The target is the medium subunit of a propanediol utilization dehydratase from Clostridium.

Target sequence: MDQSVLVERITQLVIEELKNNNKVSLDNLFQRAIEEKEAEIGDGKDEVVIGISPTFNQEVKQTLSGANHKDVIKEIVAGIEEEGLKARVIKVFTSADVAFIGKEAATLSGSGIGIGLQAKGTAVIHQKDLYPLSNLELFPQAPLIDLKTYRNIGKNAAKYAKLDNPIPIRVKSDCMSRPKFQVKAALFHIKDTEKVVRGAKSIEISLEELI

Starting antibody Fv, with VH and VL each numbered sequentially: VH: QVQLQQSGADLVRPGASVKLSCTASGFSITSLPMHWVKQRPEQGLEWIGRIDAGNGDTKYAPKFQDKATLTADTSSNTAYLQLSSLTSEDTAVYYCGRDLVGLSWGQGTTLTVSS VL: DIVMTQSQKLMSTSVGDRVSITCKASQIIINDLAWYQQKPGQSPKPLIYLIFFRNTGVPDRFTGSGSGTDFTLTINNVQSDDLADYFCLQDYDDRWTFGAGTKLELK

Co-folded model of the target and the binder:
């Protein structure tokens, strides 16, 4: 890592810790700067980028359906790999909206295909040339999204990256008959929104750390 | 701003009935179910039941099925717990709470059943 | 019926310690778990909801964790004001079930 890049990373981490009113340890910040890489545009057309919201697998560990975030990533990656492509994961700080997260992931993807994923479990398959609030496929009802569906999301994203025309995944529809789910979804979204940092660059997340 | 104000302490005789109230402010009792909980001195919390004030649907714990009746008055934004055939075992503090894991609780109503 | 078990009834600690209070559900409860604090003569005070989220006004030193059937309330840097009863609540099956509670006291 270039020394100027390392200094910039440490400076950004200090600013983040000061905003959170945490005491700062120089050794801790140095270790984090080494481990956190700014996400860059991929050049391989054999990749799909998964964008995750700020609290994904940190403050929040499960989706509204109760799926562990690590298992969600495992299934999406498995779906991508079953179609012969590779996955990257980035964390997006500029928005908590699933469409903007997906657009960022698609923009940084060498194939132009990205997946946006909120901590509550809402997902989108996106493409770099679409308007931010558009999508290839949208999965809006987080309580209804199971691990099998996340695997199929990965498969379809990889098929779009290969310029195939996959059959869109059938979105289960529930009138959201329990107001409790609506309140839970709002509470999860607020936690993501609290961590939005305007102008912050997306960071690369190691798949080994996610497992 | 969200508050649940419960009725004051009550002293009643065995065999009587009592109706405890819980008035909400800052939200409508029709928005989420209202729950009732019993706590005897130095004992754990016991769930009595809940009411969906929007449609009147109720659910009770089995031990309270023949003891408790939950009602609501949406015009006064008030939930009620009626306890019948009172015995000394009904001496306790009674709490009301709003659903979603009880984000709001009332201050409690002390009920004493004494001969 | 879902049973919530807090295996430790009493825990002794010192100011500044880190404590972990556990709660086990008899079946998987997706994320409908809360933690409450209760001091003598007071109503239960909500601490953590939906496993992880602190209620308004709850210090950062209170954290919730867990999944499936095993849940933990962690109190970092225990203060004297934290000495109370702590209990879990599940609300998964359209009813509330409480753990029996864990009393936290000074050694």
């Amino acid at each position: 890592m270039d020394q100027s890049v390392l200094v910039e990373r440490i400076t950004q981490l200090v600013i983040e810790e000061l905003k959170n009113n945490n005491k700062v340890s120089l050794d801790n910040l140095f270790q984090r700067a080494i481990e956190e890489k700014e996400a860059e545009i991929g050049d391989g057309k054999d990749e799909v980028v998964i964008g995750i919201s700020p609290t994904f697998n940190q403050e929040v560990k499960q989706t509204l359906s109760g799926a562990n975030h690590k298992d969600v990533i495992k299934e999406i990656v498995a779906g991508i790999e079953e179609e012969g492509l590779k996955a990257r994961v980035i964390k997006v700080f500029t928005s908590a909206d699933v469409a903007f997260i997906g657009k960022e992931a698609a923009t940084l993807s060498g194939s132009g295909i990205g997946i946006g994923l909120q901590a509550k479990g809402t997902a989108v398959i996106h493409q770099k040339d679409l308007y931010p609030l558009s999508n290839l496929e949208l999965f809006p009802q987080a309580p209804l999204i199971d691990l099998k569906t996340y695997r199929n999301i990965g498969k379809n994203a990889a098929k779009y990256a290969k310029l195939d025309n996959p059959i869109p995944i059938r979105v289960k529809s529930d009138c959201m008959s329990r107001p409790k789910f609506q309140v839970k979804a709002a509470l999860f979204h607020i936690k993501d929104t609290e961590k939005v940092v305007r102008g912050a660059k997306s960071i690369e997340i190691s798949l080994e750390e996610l497992i | 701003q969200v508050q649940l104000q419960q009725s004051g302490a009550d002293l009643v005789r065995p065999g009587a009935s009592v109706k405890l109230s819980c008035t909400a402010s800052g939200f409508s009792i029709t928005s989420l179910p209202m729950h009732w909980v019993k706590q005897r001195p130095e004992q754990g919390l016991e769930w009595i039941g809940r009411i969906d004030a929007g449609n009147g649907d109720t659910k009770y714990a089995p031990k309270f099925q023949d003891k408790a009746t939950l009602t609501a008055d949406t015009s006064s934004n008030t939930a009620y717990l009626q306890l019948s055939s009172l015995t000394s075992e009904d001496t306790a503090v009674y709490y009301c709470g709003r659903d979603l894991v009880g984000l709001s609780w009332g201050q409690g109503t002390t009920l004493t059943v004494s001969s | 019926d879902i049973v919530m078990t807090q295996s430790q009834k009493l825990m002794s600690t010192s100011v500044g310690d880190r404590v972990s209070i556990t709660c086990k559900a008899s079946q998987i409860i997706i994320n409908d778990l809360a933690w409450y604090q209760q001091k003598p003569g007071q109503s239960p005070k909500p601490l953590i909801y939906l496993i992880f989220f602190r209620n308004t006004g709850v210090p950062d030193r209170f954290t919730g964790s867990g999944s499936g059937t095993d849940f933990t309330l962690t109190i970092n840097n225990v203060q004297s004001d934290d000495l109370a009863d702590y209990f879990c609540l599940q609300d998964y099956d359209d009813r509330w079930t409480f753990g029996a509670g864990t009393k936290l006291e000074l050694k």

All structures and binding outcomes here are computed predictions, not measurements.

Problem: The parent, meaning the best design so far, is initially the starting Fv. How does VL p.Asp32Arg/p.Phe53Leu/p.Asp91Glu, spanning all three light-chain CDRs, compare with it?

Solution: The mutant is far inferior by the score and has no reliable pose. In the parent, VL Asp32 and Asp91 form salt bridges with target Lys184 and Lys180, respectively, while VL Phe53 rests against target Val60, Leu187, Phe188 and Lys191. Arginine facing lysine suggests charge repulsion, although no mutation is tested alone.

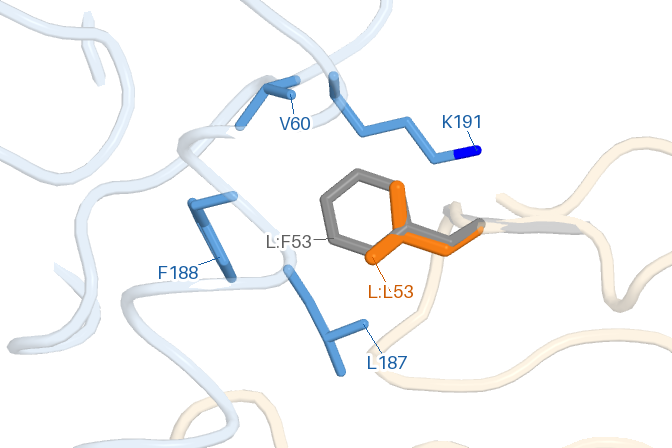
VL p.Phe53Leu is overlaid on the parent's pose near target Val60, Leu187, Phe188 and Lys191, with old side chains gray, new ones orange and target residues blue. In every panel, a dashed line is a polar contact in that particular model; only those that persist from model to model count as bonds in the text.

Problem: What follows from VL p.Asn31Tyr/p.Tyr49Phe/p.Phe53Tyr, in CDR-L1, the framework and CDR-L2?

Solution: By the score, the result is far inferior, and its placement is uncertain. The parent's VL Asn31 hydrogen-bonds to target Lys184, and VL Tyr49 lies against target Leu187. A bulky ring may not fit at VL 31, and a hydroxyl may not suit the largely nonpolar surroundings of VL 53.

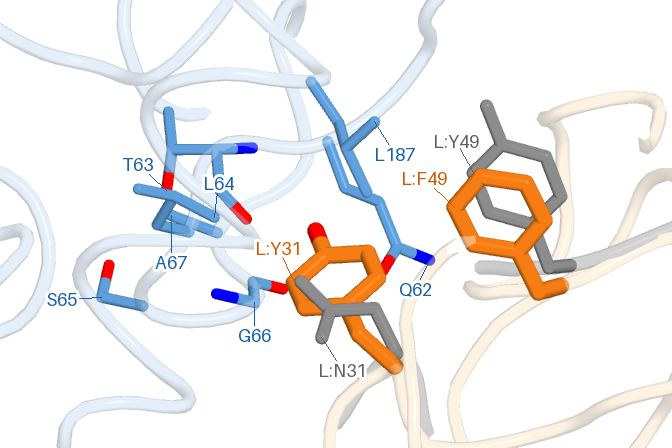
VL p.Asn31Tyr/p.Tyr49Phe is overlaid on the parent's pose near target Gln62 through Ala67 and Leu187.

Problem: How does CDR-H3 respond to VH p.Asp99Glu/p.Gly102Pro?

Solution: This mutant is superior by the score and becomes the parent. VH 99 only grazes target Lys180 with either acid, and VH 102 makes no lasting contact, so the contacts do not explain the gain. Proline might stiffen the loop in a useful shape.

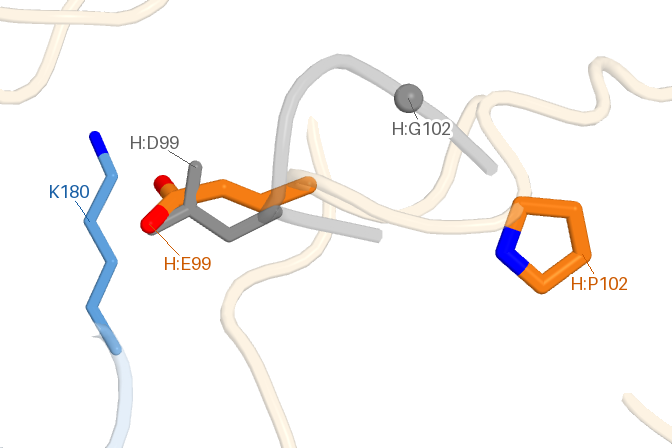
VH p.Asp99Glu/p.Gly102Pro is shown with target Lys180.

Problem: What happens with VH p.Ser31Leu and VL p.Ile30Asp, one in each chain's first CDR?

Solution: The pair is inferior by the score. VH 31, previously without steady contact, now meets target Arg9, Gln12 and Leu13, outside the main site. VL 30 goes from brushing the target's Gln62–Gly66 loop to resting on its Ser65. Meanwhile VL Tyr49 and Leu50 both lose target Leu187, which may outweigh the additions.

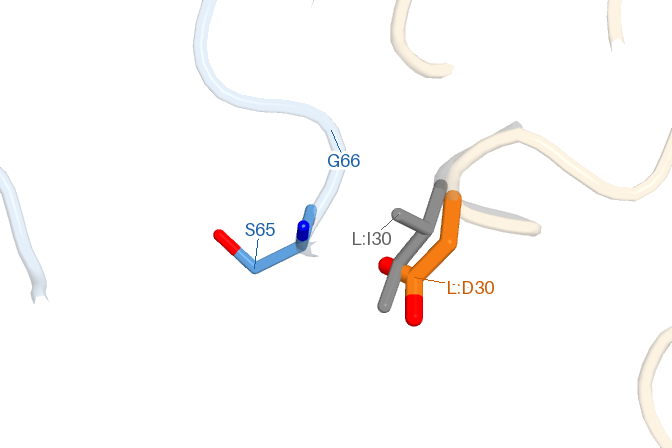
VL p.Ile30Asp is shown near target Ser65 and Gly66, with the parent overlaid on the mutant's pose.

Problem: How does VH p.Leu100Ile, in CDR-H3, fare alongside VL p.Tyr49Glu/p.Phe53Tyr?

Solution: It proves far inferior by the score, with no dependable pose. The parent's VH Leu100 lies against target Lys180 and Val183, where isoleucine's different branching could fit poorly. Glutamate at VL 49 would put a charge beside hydrophobic target Leu187, and VL 53 again gains a hydroxyl. Any of these could contribute.

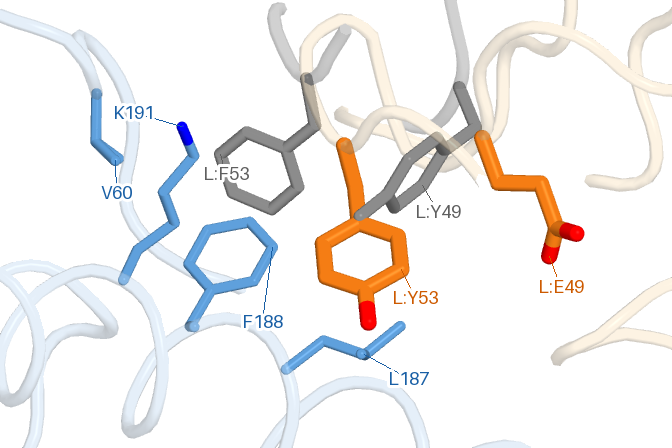
VL p.Phe53Tyr/p.Tyr49Glu is shown with target Val60, Leu187, Phe188 and Lys191.

Problem: What does VL p.Leu50Phe do on its own in CDR-L2?

Solution: The mutant is superior by the score and is carried forward. Both side chains contact target Lys184, Leu187 and Phe188, but the broader ring probably covers this helical surface more fully. VH Leu32 also gains target Val183, and VL Asn31 adds a hydrogen bond to target Gln62, although VL Tyr49 loses target Leu187.

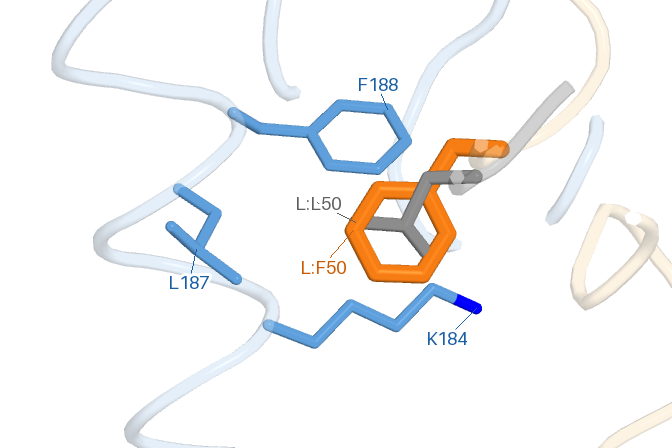
VL p.Leu50Phe is shown with target Lys184, Leu187 and Phe188.

Problem: How does VL p.Phe50Ser/p.Phe52Trp, within the same loop, compare?

Solution: It is far inferior by the score, and the pose moves. VL Ser50 merely brushes target Leu187, giving up the ring's broad coverage. VL 52 trades target Lys61 and Gln62 for Val60 and Lys191, and VL Asn31 loses its hydrogen bonds to target Gln62 and Lys184. Serine is plausibly too small and polar here, though tryptophan may share responsibility.

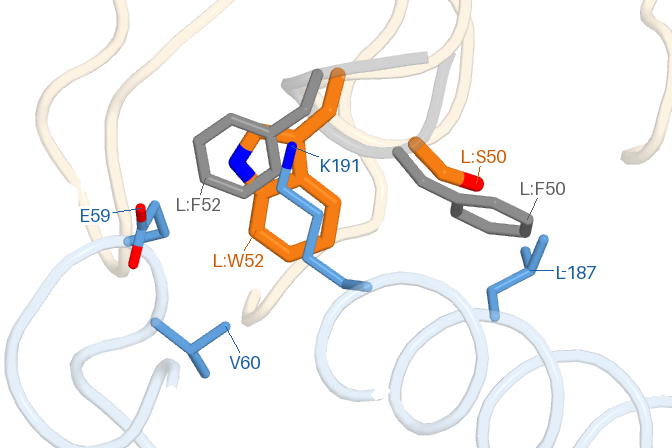
VL p.Phe52Trp/p.Phe50Ser is shown near target Val60, Leu187 and Lys191, with the parent overlaid on the mutant's pose.

Problem: What comes of combining VH p.Val101Ser in CDR-H3 with VL p.Asn31Asp?

Solution: By the score, this combination is far inferior. VL Asn31 hydrogen-bonds to target Gln62, Lys184 and the Thr63 backbone. Aspartate instead forms a salt bridge with target Lys184 and touches Phe188, leaving the loop bonds behind, perhaps because it cannot donate hydrogen bonds. As the Fv shifts, VH 101 moves from grazing target Leu187 to contacting Val183, while VH Leu32 and Leu100 lose Val183. A new salt bridge does not guarantee a better design.

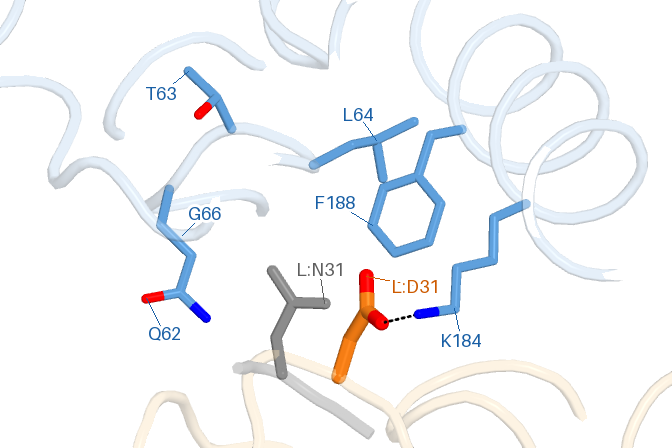
VL p.Asn31Asp is shown with target Gln62, Thr63, Lys184 and Phe188.

Problem: What is the effect of VH p.Leu32Tyr/p.Glu99Asp together with VL p.Tyr92Thr in CDR-L3?

Solution: The mutant comes out inferior by the score, in an altered pose. VH 32 moves from target Val183 to Pro179, and VL 92 loses its faint contact with target Lys180. VH Glu99 forms a salt bridge with Lys180 in this parent, and aspartate pairs with target Arg178 as well. However, VH Leu100 yields target Lys180 and Val183 to VH Val101, and VL Asn31 releases target Gln62. The extra charge pairing apparently does not compensate.

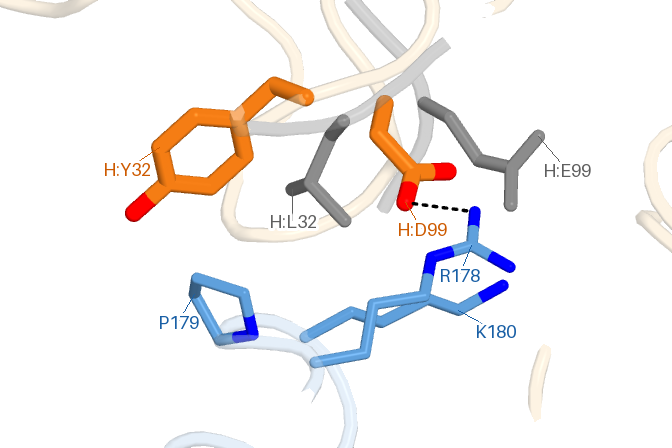
VH p.Glu99Asp/p.Leu32Tyr is shown near target Arg178, Pro179 and Lys180, with the parent overlaid on the mutant's pose.

Problem: How do three tyrosines fare, introduced by VH p.Val101Tyr and VL p.Phe52Tyr/p.Phe53Tyr?

Solution: They leave the design far inferior by the score, without a trustworthy pose. In the parent, VH Val101 grazes target Leu187, VL Phe52 meets target Lys61 and Gln62, and VL Phe53 meets target Val60, Phe188 and Lys191. Added bulk or polarity may interfere. VL Tyr53 recurs in poor mutants, but always with other mutations.

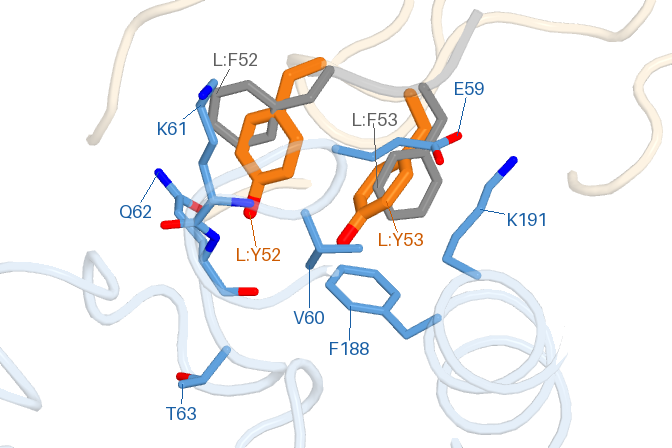
VL p.Phe53Tyr/p.Phe52Tyr is overlaid on the parent's pose near target Val60, Lys61, Gln62, Phe188 and Lys191.

Problem: What results from VH p.Ser31Leu with VL p.Phe52Met/p.Phe53Leu?

Solution: Superior by the score, this mutant takes over as parent. VH Leu31 now reaches target Val183. VL Met52 keeps target Gln62 and exchanges Lys61 for Val60 and Phe188, while VL Leu53 retains target Val60, Phe188 and Lys191. Flexible nonpolar chains may settle between the target's loop and helix better than two rings do.

VH Leu32 also gains target Lys180, VH Leu100 gains target Lys184, and the VL Arg54 backbone hydrogen-bonds to target Lys191. The credit belongs to the group. Both leucine mutations appeared earlier in inferior mutants, so context matters.

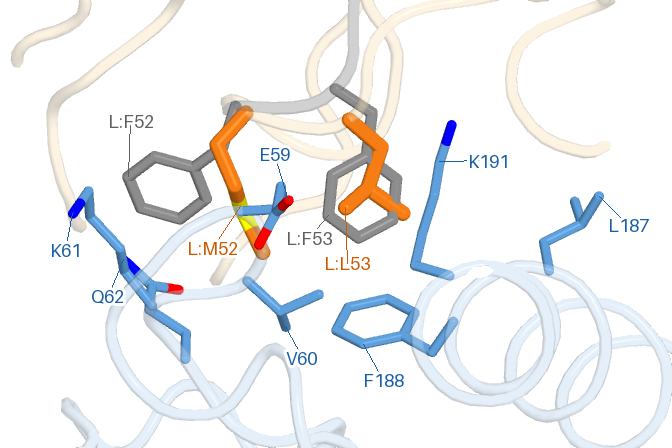
VL p.Phe53Leu/p.Phe52Met is shown with target Val60, Lys61, Gln62, Phe188 and Lys191.

Problem: How does the single mutation VL p.Asn31Trp compare with the parent?

Solution: It is far inferior by the score. Tryptophan contacts target Val60, Gln62, Leu64 and Phe188 and still bonds to the Thr63 backbone, but asparagine's hydrogen bonds to Gln62 and Lys184 disappear. VL Asp32 gains a salt bridge to target Lys180, yet VH Leu31, VH Leu32 and VL Leu53 lose target Val183, Lys180 and Val60, respectively. A compact amide linking loop and helix seems more useful here than a large ring.

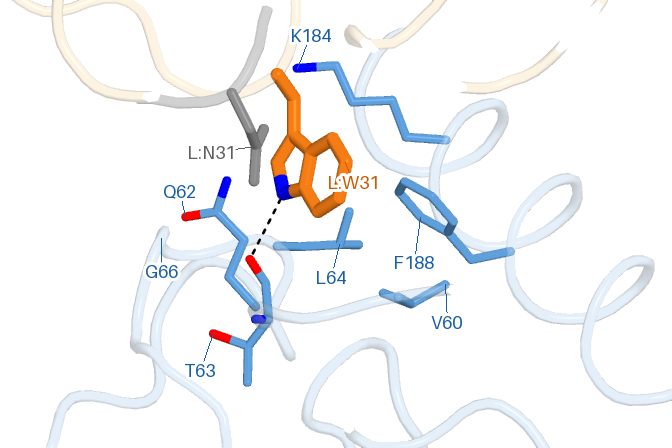
VL p.Asn31Trp is shown with target Val60, Gln62, Thr63, Leu64, Lys184 and Phe188.

Problem: What does adding a hydroxyl through VL p.Phe50Tyr do?

Solution: The mutant is inferior by the score. The ring keeps target Lys184 and Phe188 but loses Leu187. VH Leu31 also leaves target Val183, and VH Leu100 leaves target Lys184. Accommodating the polar group probably nudges the ring off its hydrophobic seat.

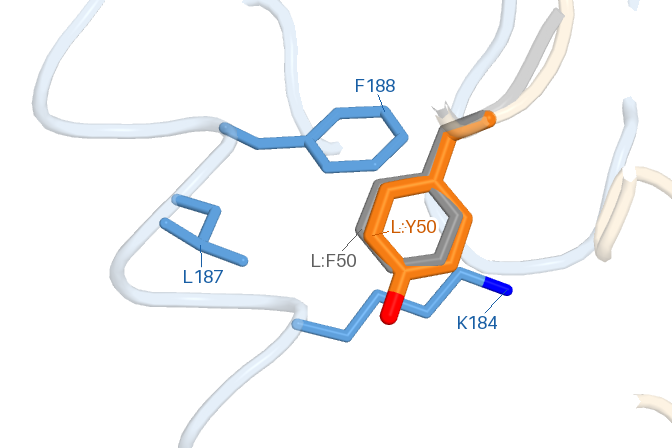
VL p.Phe50Tyr is shown with target Lys184, Leu187 and Phe188.

Problem: How does VL p.Tyr49Phe/p.Leu53Val fare?

Solution: Though chemically conservative, it is far inferior by the score, and no convincing pose emerges. This parent's VL Tyr49 contacts target Leu187, and VL Leu53 spans target Val60, Phe188 and Lys191. Valine may be too short for that span, or the tyrosine hydroxyl may matter in a way the contacts do not reveal.

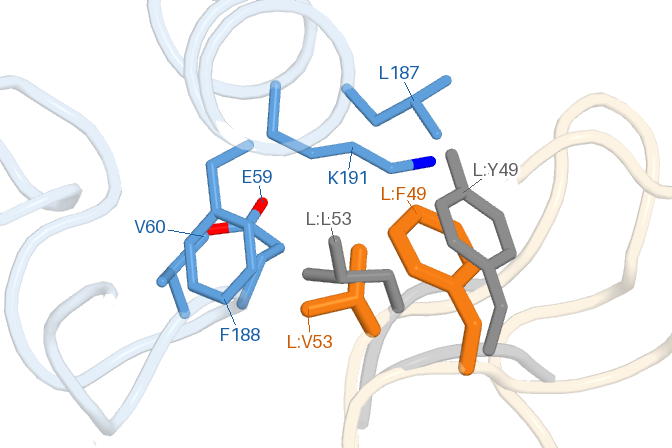
VL p.Leu53Val/p.Tyr49Phe is overlaid on the parent's pose near target Val60, Leu187, Phe188 and Lys191.

Problem: What happens when VH p.Leu103Ser in CDR-H3 accompanies VL p.Tyr49Gly/p.Tyr92Asp?

Solution: The outcome is far inferior by the score, with the pose unresolved. Target Leu187 would lose both the VL Tyr49 ring and the light touch of VH Leu103, while VL Tyr92 only skims target Lys180 in the parent. Removing so much bulk could weaken the predicted interface or the Fv's own packing.

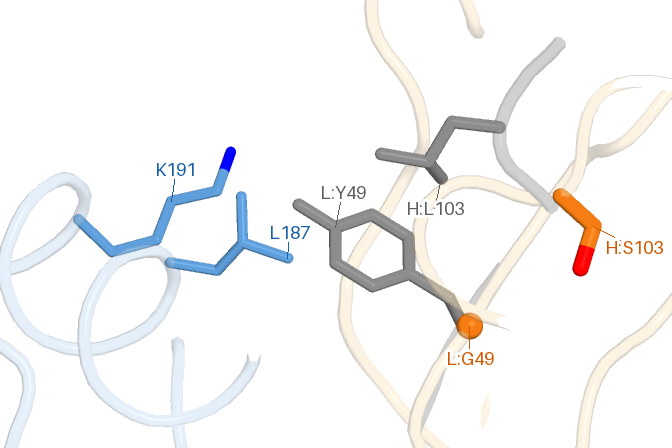
VL p.Tyr49Gly and VH p.Leu103Ser are shown with target Leu187 and Lys191.

Problem: How does VH p.Leu31Gly perform with VL p.Ile30Gly/p.Phe50Leu?

Solution: By the score, it is inferior. Neither glycine holds a contact, so VH 31 gives up target Val183 and VL 30 no longer brushes the target loop. VL Leu50 keeps phenylalanine's partners, but VH Leu32 loses target Lys180, VH Leu100 loses target Lys184, and VL Asn31 loses target Thr63. New salt bridges from VL Asp32 to target Lys180 and VL Arg54 to target Glu59 apparently cannot make up the difference.

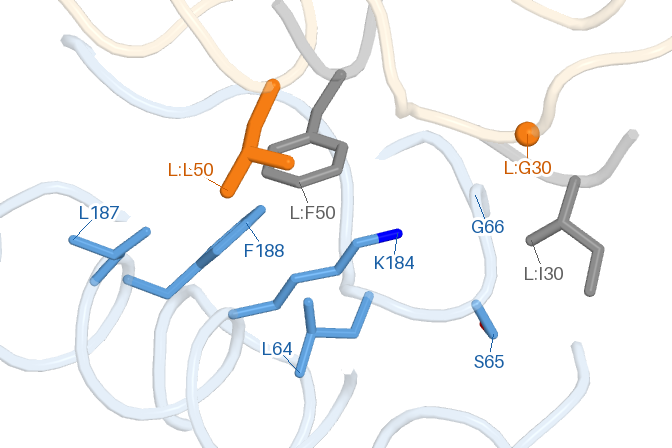
VL p.Phe50Leu/p.Ile30Gly is shown with target Leu64, Ser65, Gly66, Lys184, Leu187 and Phe188.

Problem: What does VH p.Leu103Pro do by itself?

Solution: This mutant is far inferior by the score. Only a glancing contact with target Leu187 is lost directly, but the pose changes. VH Val101 moves onto target Val183 and Leu187, while VH Leu31 and Leu32 both lose Val183. The leucine may support the shape of CDR-H3, which proline's restricted backbone could distort.

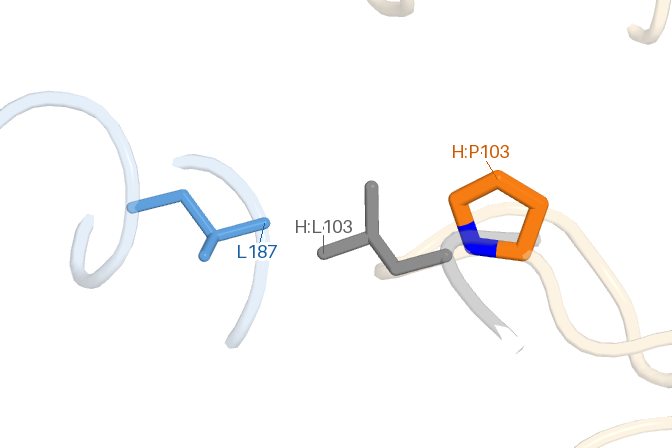
VH p.Leu103Pro is shown with target Leu187.

The best design carries VH p.Ser31Leu/p.Asp99Glu/p.Gly102Pro and VL p.Leu50Phe/p.Phe52Met/p.Phe53Leu. It is far superior to the start by the score, and its interface is confidently predicted.

Final sequence: VH: QVQLQQSGADLVRPGASVKLSCTASGFSITLLPMHWVKQRPEQGLEWIGRIDAGNGDTKYAPKFQDKATLTADTSSNTAYLQLSSLTSEDTAVYYCGRELVPLSWGQGTTLTVSS VL: DIVMTQSQKLMSTSVGDRVSITCKASQIIINDLAWYQQKPGQSPKPLIYFIMLRNTGVPDRFTGSGSGTDFTLTINNVQSDDLADYFCLQDYDDRWTFGAGTKLELK

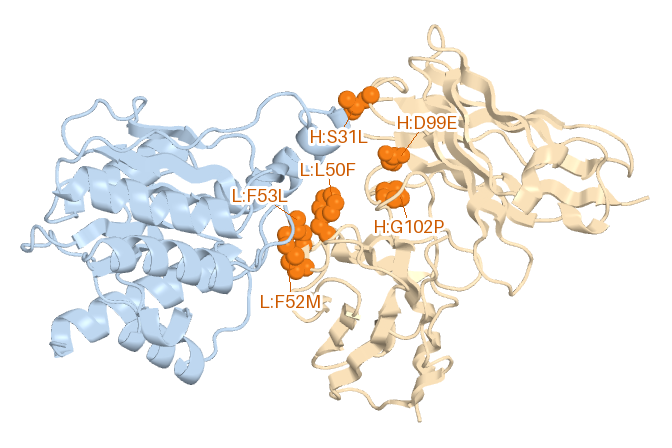
The final complex shows the target in pale blue, the Fv in pale orange and side chains that differ from the start as orange spheres.

The predictions favor nonpolar coverage of the target's Pro179–Lys191 helical face and neighboring Val60. Leucines at VH 31, 32 and 100 gather around target Val183, with the latter two also lying along lysine side chains. Phenylalanine at VL 50 covers target Lys184, Leu187 and Phe188, ahead of both leucine and tyrosine, with VL Tyr49 beside it on Leu187. Flexible VL Met52 and Leu53 together connect target Val60 and Phe188.

The favored polar contacts are precise. The small amide of VL Asn31 links target Gln62, Thr63 and Lys184, VL Asp32 pairs with Lys184, and the backbones of VL Arg54 and Gly66 bond to target Lys191 and Gln62, respectively. Behind these contacts, the predictions favor VH Glu99 and Pro102 as a pair, with Leu103 retained.

Single mutations argue against tryptophan at VL 31, tyrosine at VL 50 and proline at VH 103. Combined mutations cast less certain doubt on positive charge at VL 32, replacing VL Tyr49, and tyrosine or valine at VL 53. Extra salt bridges are not predicted to pay off when they come at the expense of the existing packing and hydrogen bonds.